# An antibody Fv against a Synechococcaceae gamma-glutamylcyclotransferase family protein

The starting design was an antibody Fv with these VH and VL sequences: VH: QVQLQESGPGLVKPSETLSLTCTVSGFSVSDFNLHWVRQAPGKGLEWLGVIYDDGTTTYNTPFTSRLTISVDTSKNQFSLKLSSVTAADTAVYYCAREEQLVIQHWGQGTLVTVSS VL: EIVLTQSPDFQSVTPKEKVTITCRASQSLNYFLHWYQQKPDQSPKLLIKHIEALMSGIPSRFSGSGSGTDFTLTINSLEAEDAATYYCQQSHSSIYTFGQGTKLEIK

Its target was a gamma-glutamylcyclotransferase family protein from Synechococcaceae: MFVYGSLKRGERFHHQLAGATFEGTAELQGLELYDLGPFPMAIANAQAETPVNGELYRLNAQQLQALDHFEGAPRLYQRTLHVLADCREAWVYLGTRQQVRFVRAIPSGCWRGSDRHQPAAREGQGNGQT

Co-folded model of the target and the binder:
């Protein structure tokens, strides 16, 4: 599983990956990243020039099903298979262009929750978060 | 400026089909997910369904056999048809537009009474 | 179906007091929990999207918080104009649902 948003280490929902094996950082081509405020959404674009940065995790089938439920798949996010530069395959949760209409892009391909400037967005995390 | 306005008959007889039209301005009906929501007098909000910008629909479970939502792009309108109505279908009906996975813009609502 | 249960159903409140409305979901939600205000004879108005993102033009006395199944709308010094019915709503499922509503009245 390639994760690029709130499931990453140090992000709000990383605990949803409890028990999964961390397999390092990675970059994925062919994606565009968008900022919905509290969370990001990536969409497929084969012509995208800047990679999306993320993390790789190994999941069993039960963990994958639990994550599908958390992500509201298939209607909210759709889980799709992508090939990494090293030929490994990874699942990625993607939205659609319609879901990101009028949403600001993240041209760097790098999303972090700490880059938000919304105090109300931090109330649910208010335990020494930096 | 984004505007949505419901129109249609205010009175419908039992067993007949309730038919409403939402006329929109400031945007194209083909570019957004569009919703119908209703509210019975003195009651809460009830989501009826959505038509997506690709023309597919999802309806709330109690309405799957009775509800049709459709789009007319040439008139910049979308519509609701609810068949086999009863007094329980008496409500204010709202059309609404989704943005960023949340219903954000609402029409003024129109009261439809189902009565003999 | 995702059932949203609000508490309380009704509250009579003194101006300038803090008000807390809760919304509990029958299953865990990601960010897709929203809050609406509806005044008598008016359409619903979106206050807060995605748990905590305050909509433009909404006073800063309104705030949202929560995660998982438990969410809260807070009004940090109630004003008379805040007398309304408040709804939580989820868009996590393809079938959207609303909470039953919480009516606030001014004493």
């Amino acid at each position: 599983m390639f994760v690029y948003g709130s499931l990453k280490r140090g992000e709000r929902f990383h605990h949803q990956l409890a028990g999964a094996t961390f397999e390092g950082t990675a970059e994925l081509q062919g994606l565009e990243l968008y900022d919905l405020g509290p969370f990001p959404m990536a969409i497929a674009n084969a012509q995208a020039e800047t990679p999306v940065n993320g993390e790789l995790y190994r999941l069993n089938a039960q963990q994958l099903q639990a994550l599908d439920h958390f992500e509201g798949a298939p209607r909210l996010y759709q889980r799709t298979l992508h090939v990494l530069a090293d030929c490994r395959e990874a699942w990625v949760y993607l939205g659609t262009r319609q879901q990101v209409r009028f949403v600001r892009a993240i041209p760097s391909g790098c999303w972090r929750g700490s880059d938000r400037h919304q105090p109300a967005a931090r109330e649910g995390q208010g335990n020494g978060q930096t | 400026q984004v505007q949505l306005q419901e129109s249609g008959p205010g009175l419908v007889k039992p067993s007949e089909t309730l038919s409403l039209t939402c006329t929109v301005s400031g945007f194209s009906v083909s570019d957004f997910n569009l919703h119908w929501v209703r509210q019975a007098p003195g009651k809460g909000l009830e989501w009826l369904g959505v038509i997506y910008d690709d023309g597919t629909t999802t309806y709330n479970t109690p309405f799957t056999s009775r509800l049709t939502i459709s789009v007319d792009t040439s008139k910049n309108q979308f519509s609701l048809k609810l068949s086999s109505v009863t007094a329980a279908d008496t409500a204010v009906y709202y059309c609404a537009r989704e943005e960023q996975l949340v219903i954000q813009h609402w029409g003024q609502g129109t009261l439809v009474t189902v009565s003999s | 179906e995702i059932v949203l249960t609000q508490s309380p159903d009704f509250q009579s409140v003194t101006p300038k007091e803090k008000v807390t409305i809760t919304c509990r979901a029958s299953q865990s939600l990601n960010y897709f929990l929203h809050w609406y205000q509806q005044k008598p004879d008016q359409s619903p108005k979106l206050l807060i999207k995605h748990i905590e993102a305050l909509m433009s033009g909404i006073p800063s006395r309104f705030s949202g918080s929560g995660s998982g199944t438990d969410f809260t709308l807070t009004i940090n010094s109630l004003e008379a104009e805040d007398a309304a019915t408040y709804y939580c709503q989820q868009s996590h499922s393809s079938i959207y649902t609303f909470g039953q509503g919480t009516k606030l009245e001014i004493k």

All structures and binding outcomes described here were computed, not measured. Numbering is sequential along each chain and follows no antibody scheme. Binder residues are labelled VH or VL.

In the starting model, VL Tyr31 lay against target Ser6, Arg12, Phe13, Pro38 and Phe39. VL His50 and VL Phe32 also met target Phe39, and VL Glu52 formed a salt bridge with target Arg12. CDR-L3 reached target His69, Phe70 and Arg75, while the VH loops touched target Arg75, Leu76 and the stretch from Gln98 to Val103. Each step was made on the running best and compared with it.

## The patch around target Pro38 and Phe39

Step 1 was VL His50→Tyr, in CDR-L2, where the histidine rested on target Pro38 and Phe39. The predicted outcome was a complex of about the same stability, so the starting design remained the running best. The tyrosine kept both contacts and reached target Leu36. Elsewhere, VH gained hydrogen bonds while packing on target Gln99 and Tyr77 was lost, and these changes may have offset one another.

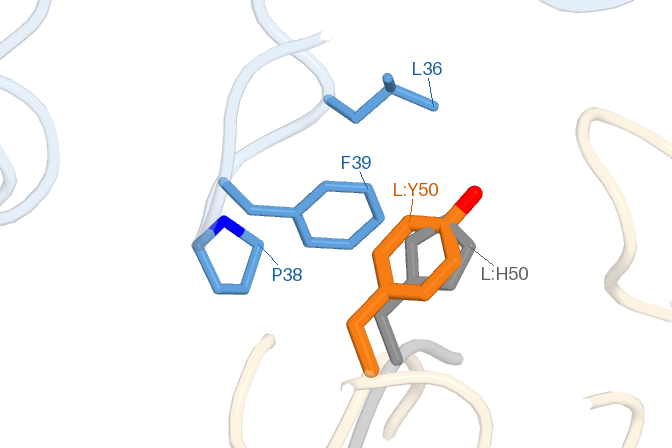
VL His50→Tyr, with the old side chain in gray, the new one in orange, and target Leu36, Pro38 and Phe39 in blue. Dashes in these pictures mark polar contacts in a single prediction; the text goes by what most predictions agree on, which may be fewer bonds.

Step 2, VL Tyr31→Leu, replaced the CDR-L1 ring that spanned target Ser6, Arg12, Phe13, Pro38 and Phe39 and hydrogen-bonded to the Pro38 backbone. The edit greatly weakened predicted affinity and was dropped. The variant could not be placed reliably on the target. Leucine is hydrophobic, but probably could not stand in for the broad ring and its hydroxyl.

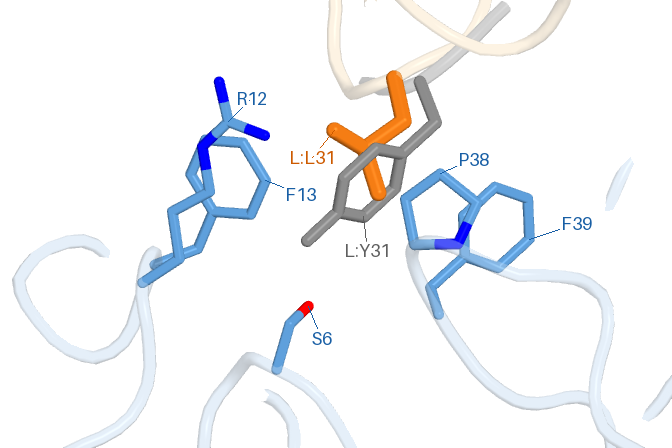
VL Tyr31→Leu with target Ser6, Arg12, Phe13, Pro38 and Phe39.

Step 3, VL His50→Met, exchanged the ring on target Pro38 and Phe39 for a flexible chain. It was evaluated for its effect on binding, and the computed call was strongly unfavorable. No dependable binding arrangement emerged, which suggested that this surface preferred a flat, rigid partner.

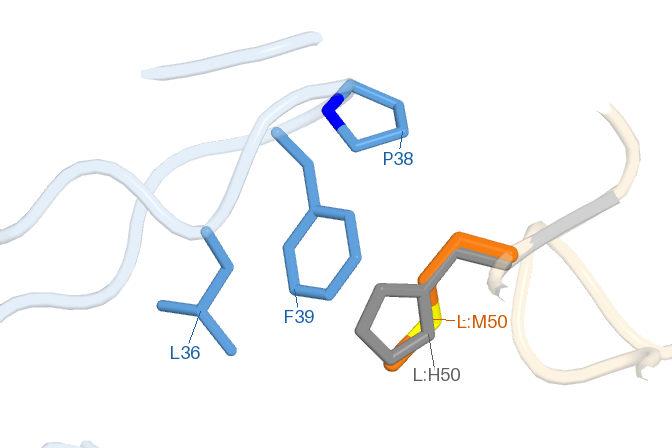
VL His50→Met, laid onto the earlier design's pose, with target Leu36, Pro38 and Phe39.

Step 4, VL Tyr31→Thr, returned to the tyrosine bridging the target's Arg12 and Pro38 loops. The direction of predicted binding was sharply downward. The model settled on no trustworthy pose. Threonine has a hydroxyl, but was presumably too short to deliver it to the target backbone or fill the space.

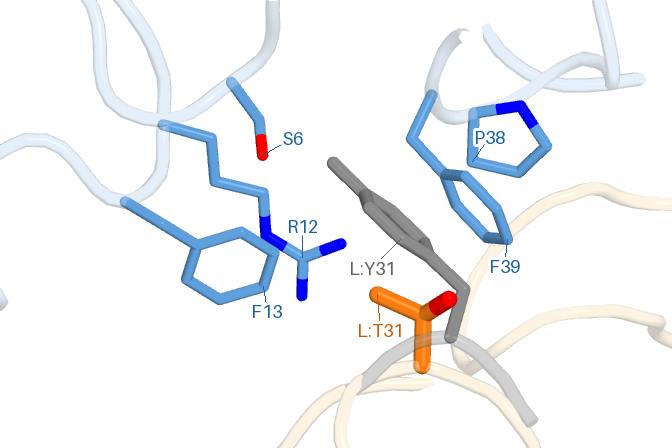
VL Tyr31→Thr with target Ser6, Arg12, Phe13, Pro38 and Phe39.

Step 5 was VL Tyr31→Ile, at the same bridge between target loops. Once the edit was made, the binder was expected to grip far more loosely than the running best. Its placement was again uncertain. As with leucine, branched aliphatic bulk seemed a poor substitute for tyrosine.

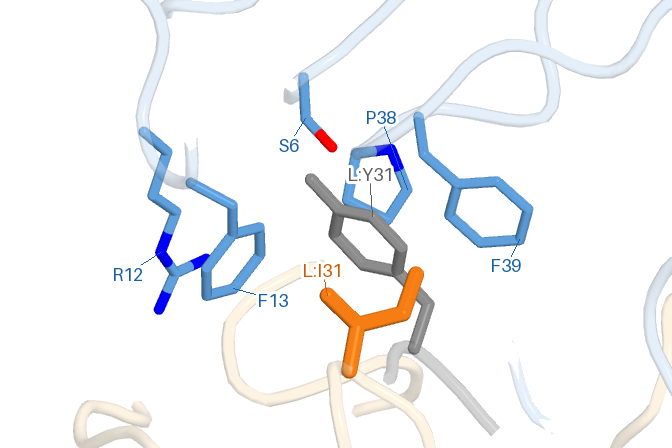
VL Tyr31→Ile with target Ser6, Arg12, Phe13, Pro38 and Phe39.

## Beside target Arg101 and Arg12

Step 6, VH Asp31→Tyr, changed a CDR-H1 residue whose backbone hydrogen-bonded to target Arg101. The predicted outcome was a greatly destabilized complex. There was no reliable pose to explain it. A backbone bond need not depend on the side chain, so the cause may have been added bulk or lost negative charge near the arginine.

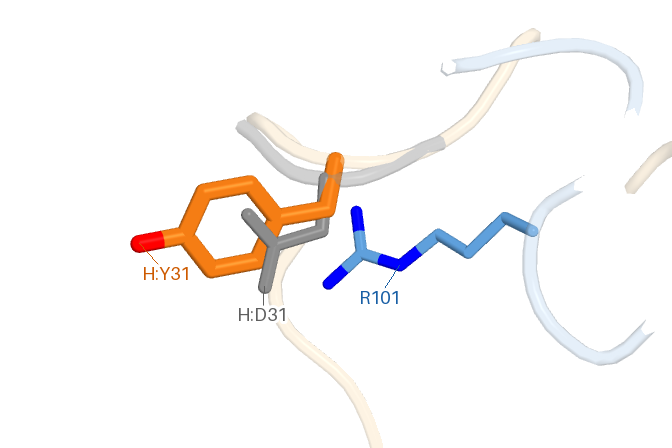
VH Asp31→Tyr with target Arg101.

Step 7, VL Tyr31→Glu, put an acid where the ring had touched target Arg12, Phe13 and their neighbours. This severely weakened predicted affinity, leaving the starting design as the running best. The complex could not be modelled with confidence. Any attraction to the arginine apparently failed to repay the loss of aromatic packing.

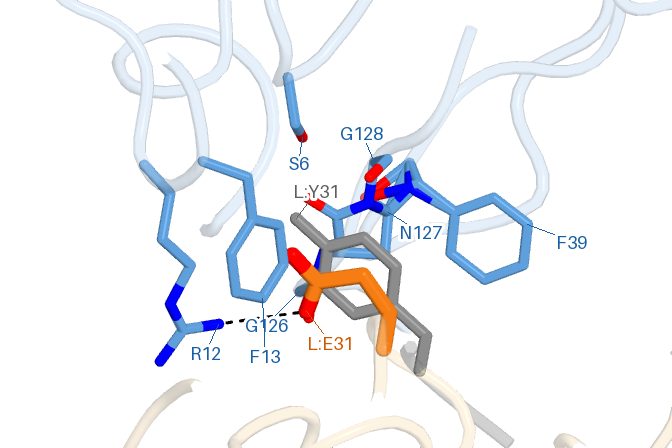
VL Tyr31→Glu with target residues including Ser6, Arg12, Phe13 and Phe39.

## From target Leu76 to Phe102

Step 8 was VL Ser91→Asn, in CDR-L3, where the serine only grazed target Leu76. The computed call on binding was favorable, and the variant became the running best. The asparagine also just brushed that leucine, but VH Leu101 moved from target Leu76 to Phe39, and VH Gln100 reached target Leu36. The benefit may have been indirect, since the residue's own contacts did not explain it.

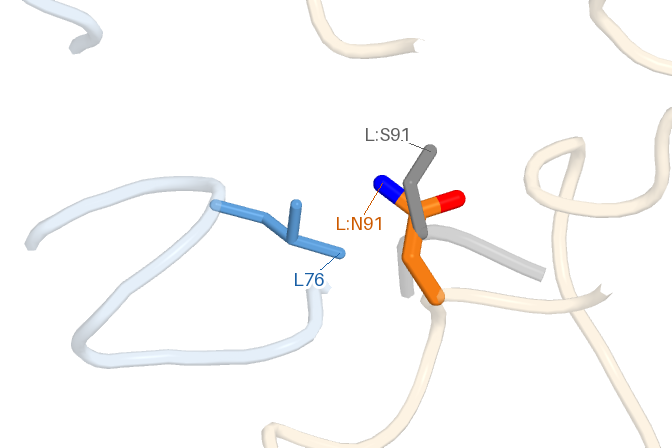
VL Ser91→Asn with target Leu76.

Step 9, VL Phe32→Ser, removed a CDR-L1 ring that lay against target Phe39 and Leu76. Predicted binding moved in neither direction to speak of, and the edit was not kept. The serine scarcely reached target Leu76, but the backbones of VL Asn91, His92 and Ser93 gained hydrogen bonds to target Arg75, perhaps making up for the lost packing.

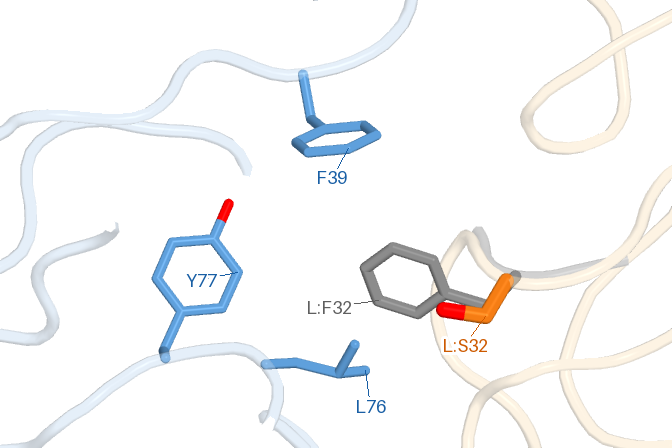
VL Phe32→Ser with target Phe39, Leu76 and Tyr77.

Step 10 combined VH Asp53→His in CDR-H2 with VH Glu99→Leu in CDR-H3. The old residues touched target Gln98 and Phe102, respectively. With both edits made, the binder was expected to grip more loosely than the running best, and neither was kept. Both contacts persisted and the leucine added target Glu123, but CDR-H3 lost its packing on target Leu36 and Phe39. Removing two acids near an arginine-bearing surface may have hurt, though neither edit was tested alone.

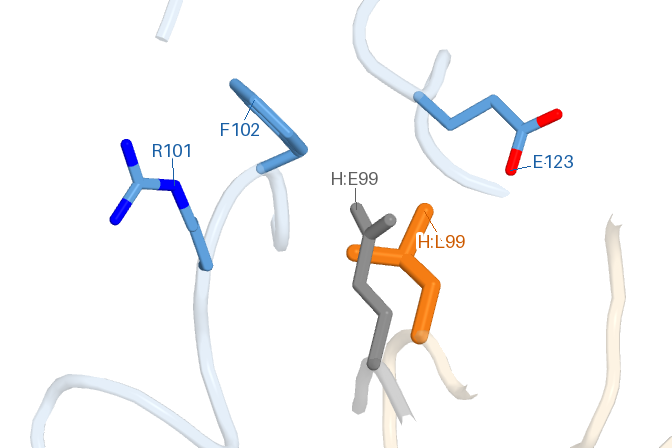
VH Glu99→Leu with target Arg101, Phe102 and Glu123.

## CDR-L2 and the target's Leu36 loop

Step 11 repeated VL His50→Tyr, now alongside VL Asn91, with the histidine still on target Pro38 and Phe39. The predicted outcome was a more stable complex, which became the running best. The tyrosine again extended to target Leu36, while VH Gln100 left that leucine and hydrogen-bonded to the target Arg101 backbone. The larger ring probably covered the patch better, but its neutral showing in step 1 suggested that the benefit depended on the surrounding design.

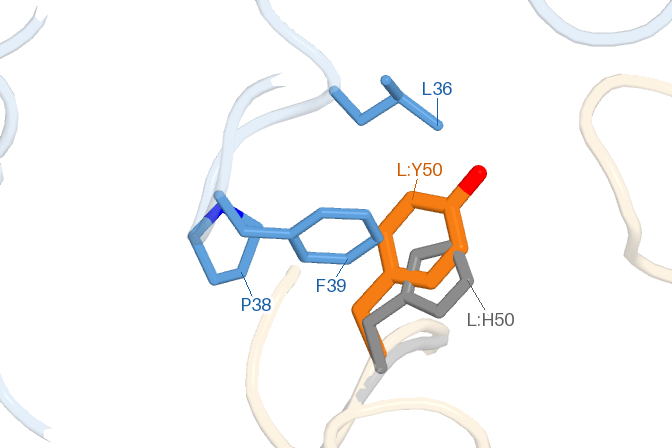
VL His50→Tyr with target Leu36, Pro38 and Phe39.

Step 12, VL Tyr50→Val, shortened the side chain now covering target Leu36, Pro38 and Phe39. It greatly weakened predicted affinity, so tyrosine stayed. Valine missed target Leu36. VL Tyr31 gained a hydrogen bond to target Ser6 but lost its packing on target Arg12 and its bond to the Pro38 backbone. Together with the methionine result, this pointed to a need for a ring here, possibly also to support VL Tyr31.

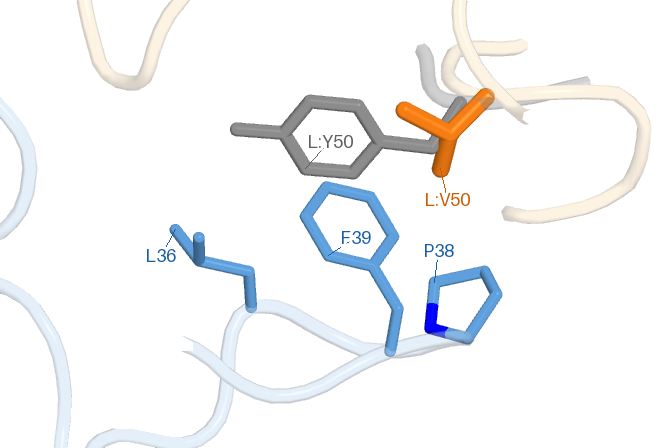
VL Tyr50→Val with target Leu36, Pro38 and Phe39.

## The target stretch from Gln98 to Val103

Step 13 paired VH Gln100→Ala in CDR-H3 with VL Leu29→Val in CDR-L1. The glutamine touched target Val103 and hydrogen-bonded to the Arg101 backbone, while the leucine had no lasting target contact. The pair was evaluated for binding, and the computed call was favorable, making this the running best. The alanine only skimmed target Leu36, Gln99 and Val103, the valine made no consistent contact, and VL His92 gained packing on target His69. Smaller side chains may have let the loops settle, but the contacts gave no clear explanation and neither edit could be credited alone.

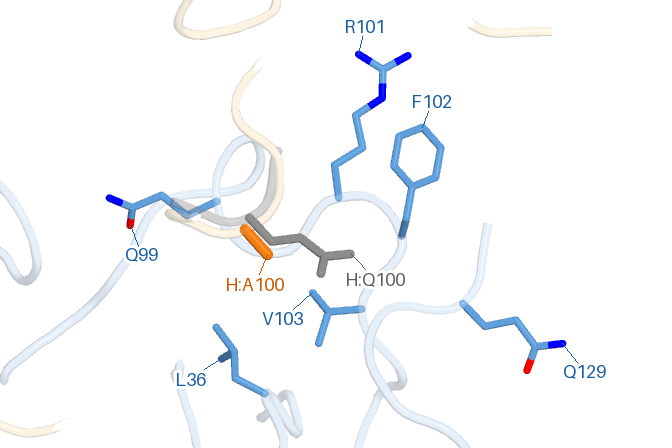
VH Gln100→Ala with target Leu36, Gln99, Arg101, Phe102, Val103 and Gln129.

Step 14 combined VH Asp31→Glu and VH Phe32→Arg in CDR-H1. The aspartate by then formed a salt bridge with target Arg101, and the phenylalanine lay against target Arg101 and Phe102. The direction of predicted binding was steeply downward, and the pair was dropped. The binder shifted, and the glutamate made a backbone hydrogen bond to target Gln98 in place of the salt bridge. The new arginine kept the packing but brought positive charge close to target Arg101. Repulsion and the lost bridge were both plausible causes.

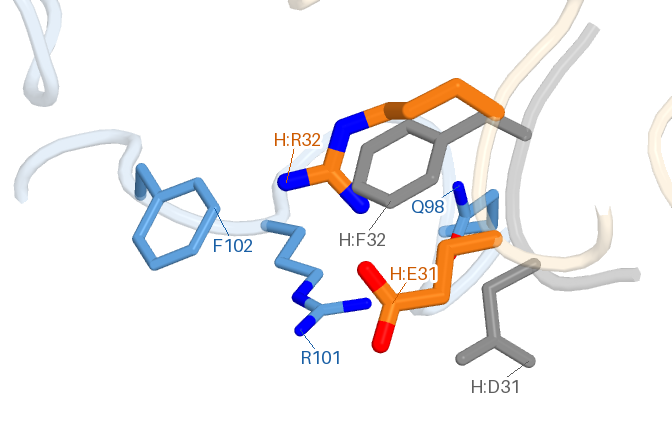
VH Asp31→Glu and VH Phe32→Arg with target Gln98, Arg101 and Phe102.

## The whole interface

The overall best design came from step 13 and was predicted to bind far better than the start, with a confidently modelled interface. It carried VL Leu29→Val, VL His50→Tyr, VL Ser91→Asn and VH Gln100→Ala: VH: QVQLQESGPGLVKPSETLSLTCTVSGFSVSDFNLHWVRQAPGKGLEWLGVIYDDGTTTYNTPFTSRLTISVDTSKNQFSLKLSSVTAADTAVYYCAREEALVIQHWGQGTLVTVSS VL: EIVLTQSPDFQSVTPKEKVTITCRASQSVNYFLHWYQQKPDQSPKLLIKYIEALMSGIPSRFSGSGSGTDFTLTINSLEAEDAATYYCQQNHSSIYTFGQGTKLEIK

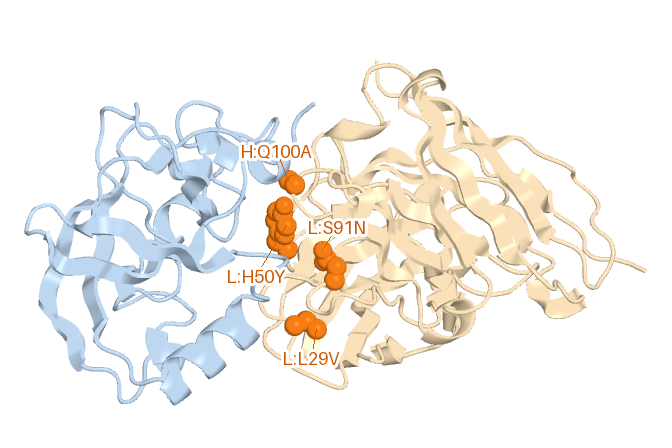
The final complex, with the target in pale blue, the binder in pale orange, and side chains that differ from the start as orange spheres.

The predictions favored aromatic cover for target Pro38 and Phe39. That meant tyrosine at VL 31 and a ring at VL 50, preferably tyrosine once VL Asn91 was present. VL Phe32 was more dispensable. They also favored asparagine at VL 91 and, as a pair, the smaller VH Ala100 and VL Val29.

Around this patch, the best model matched target Arg12 with VL Glu52, target Arg101 with VH Asp31, and target Arg75 with the CDR-L3 backbone, while VH Phe32 lay on target Phe102. The predictions argued against aliphatic, small polar or acidic residues at VL 31, methionine or valine at VL 50, and tyrosine at VH 31. On the evidence of paired edits only, they also argued against removing the acids at VH 53 and 99 or placing positive charge beside target Arg101.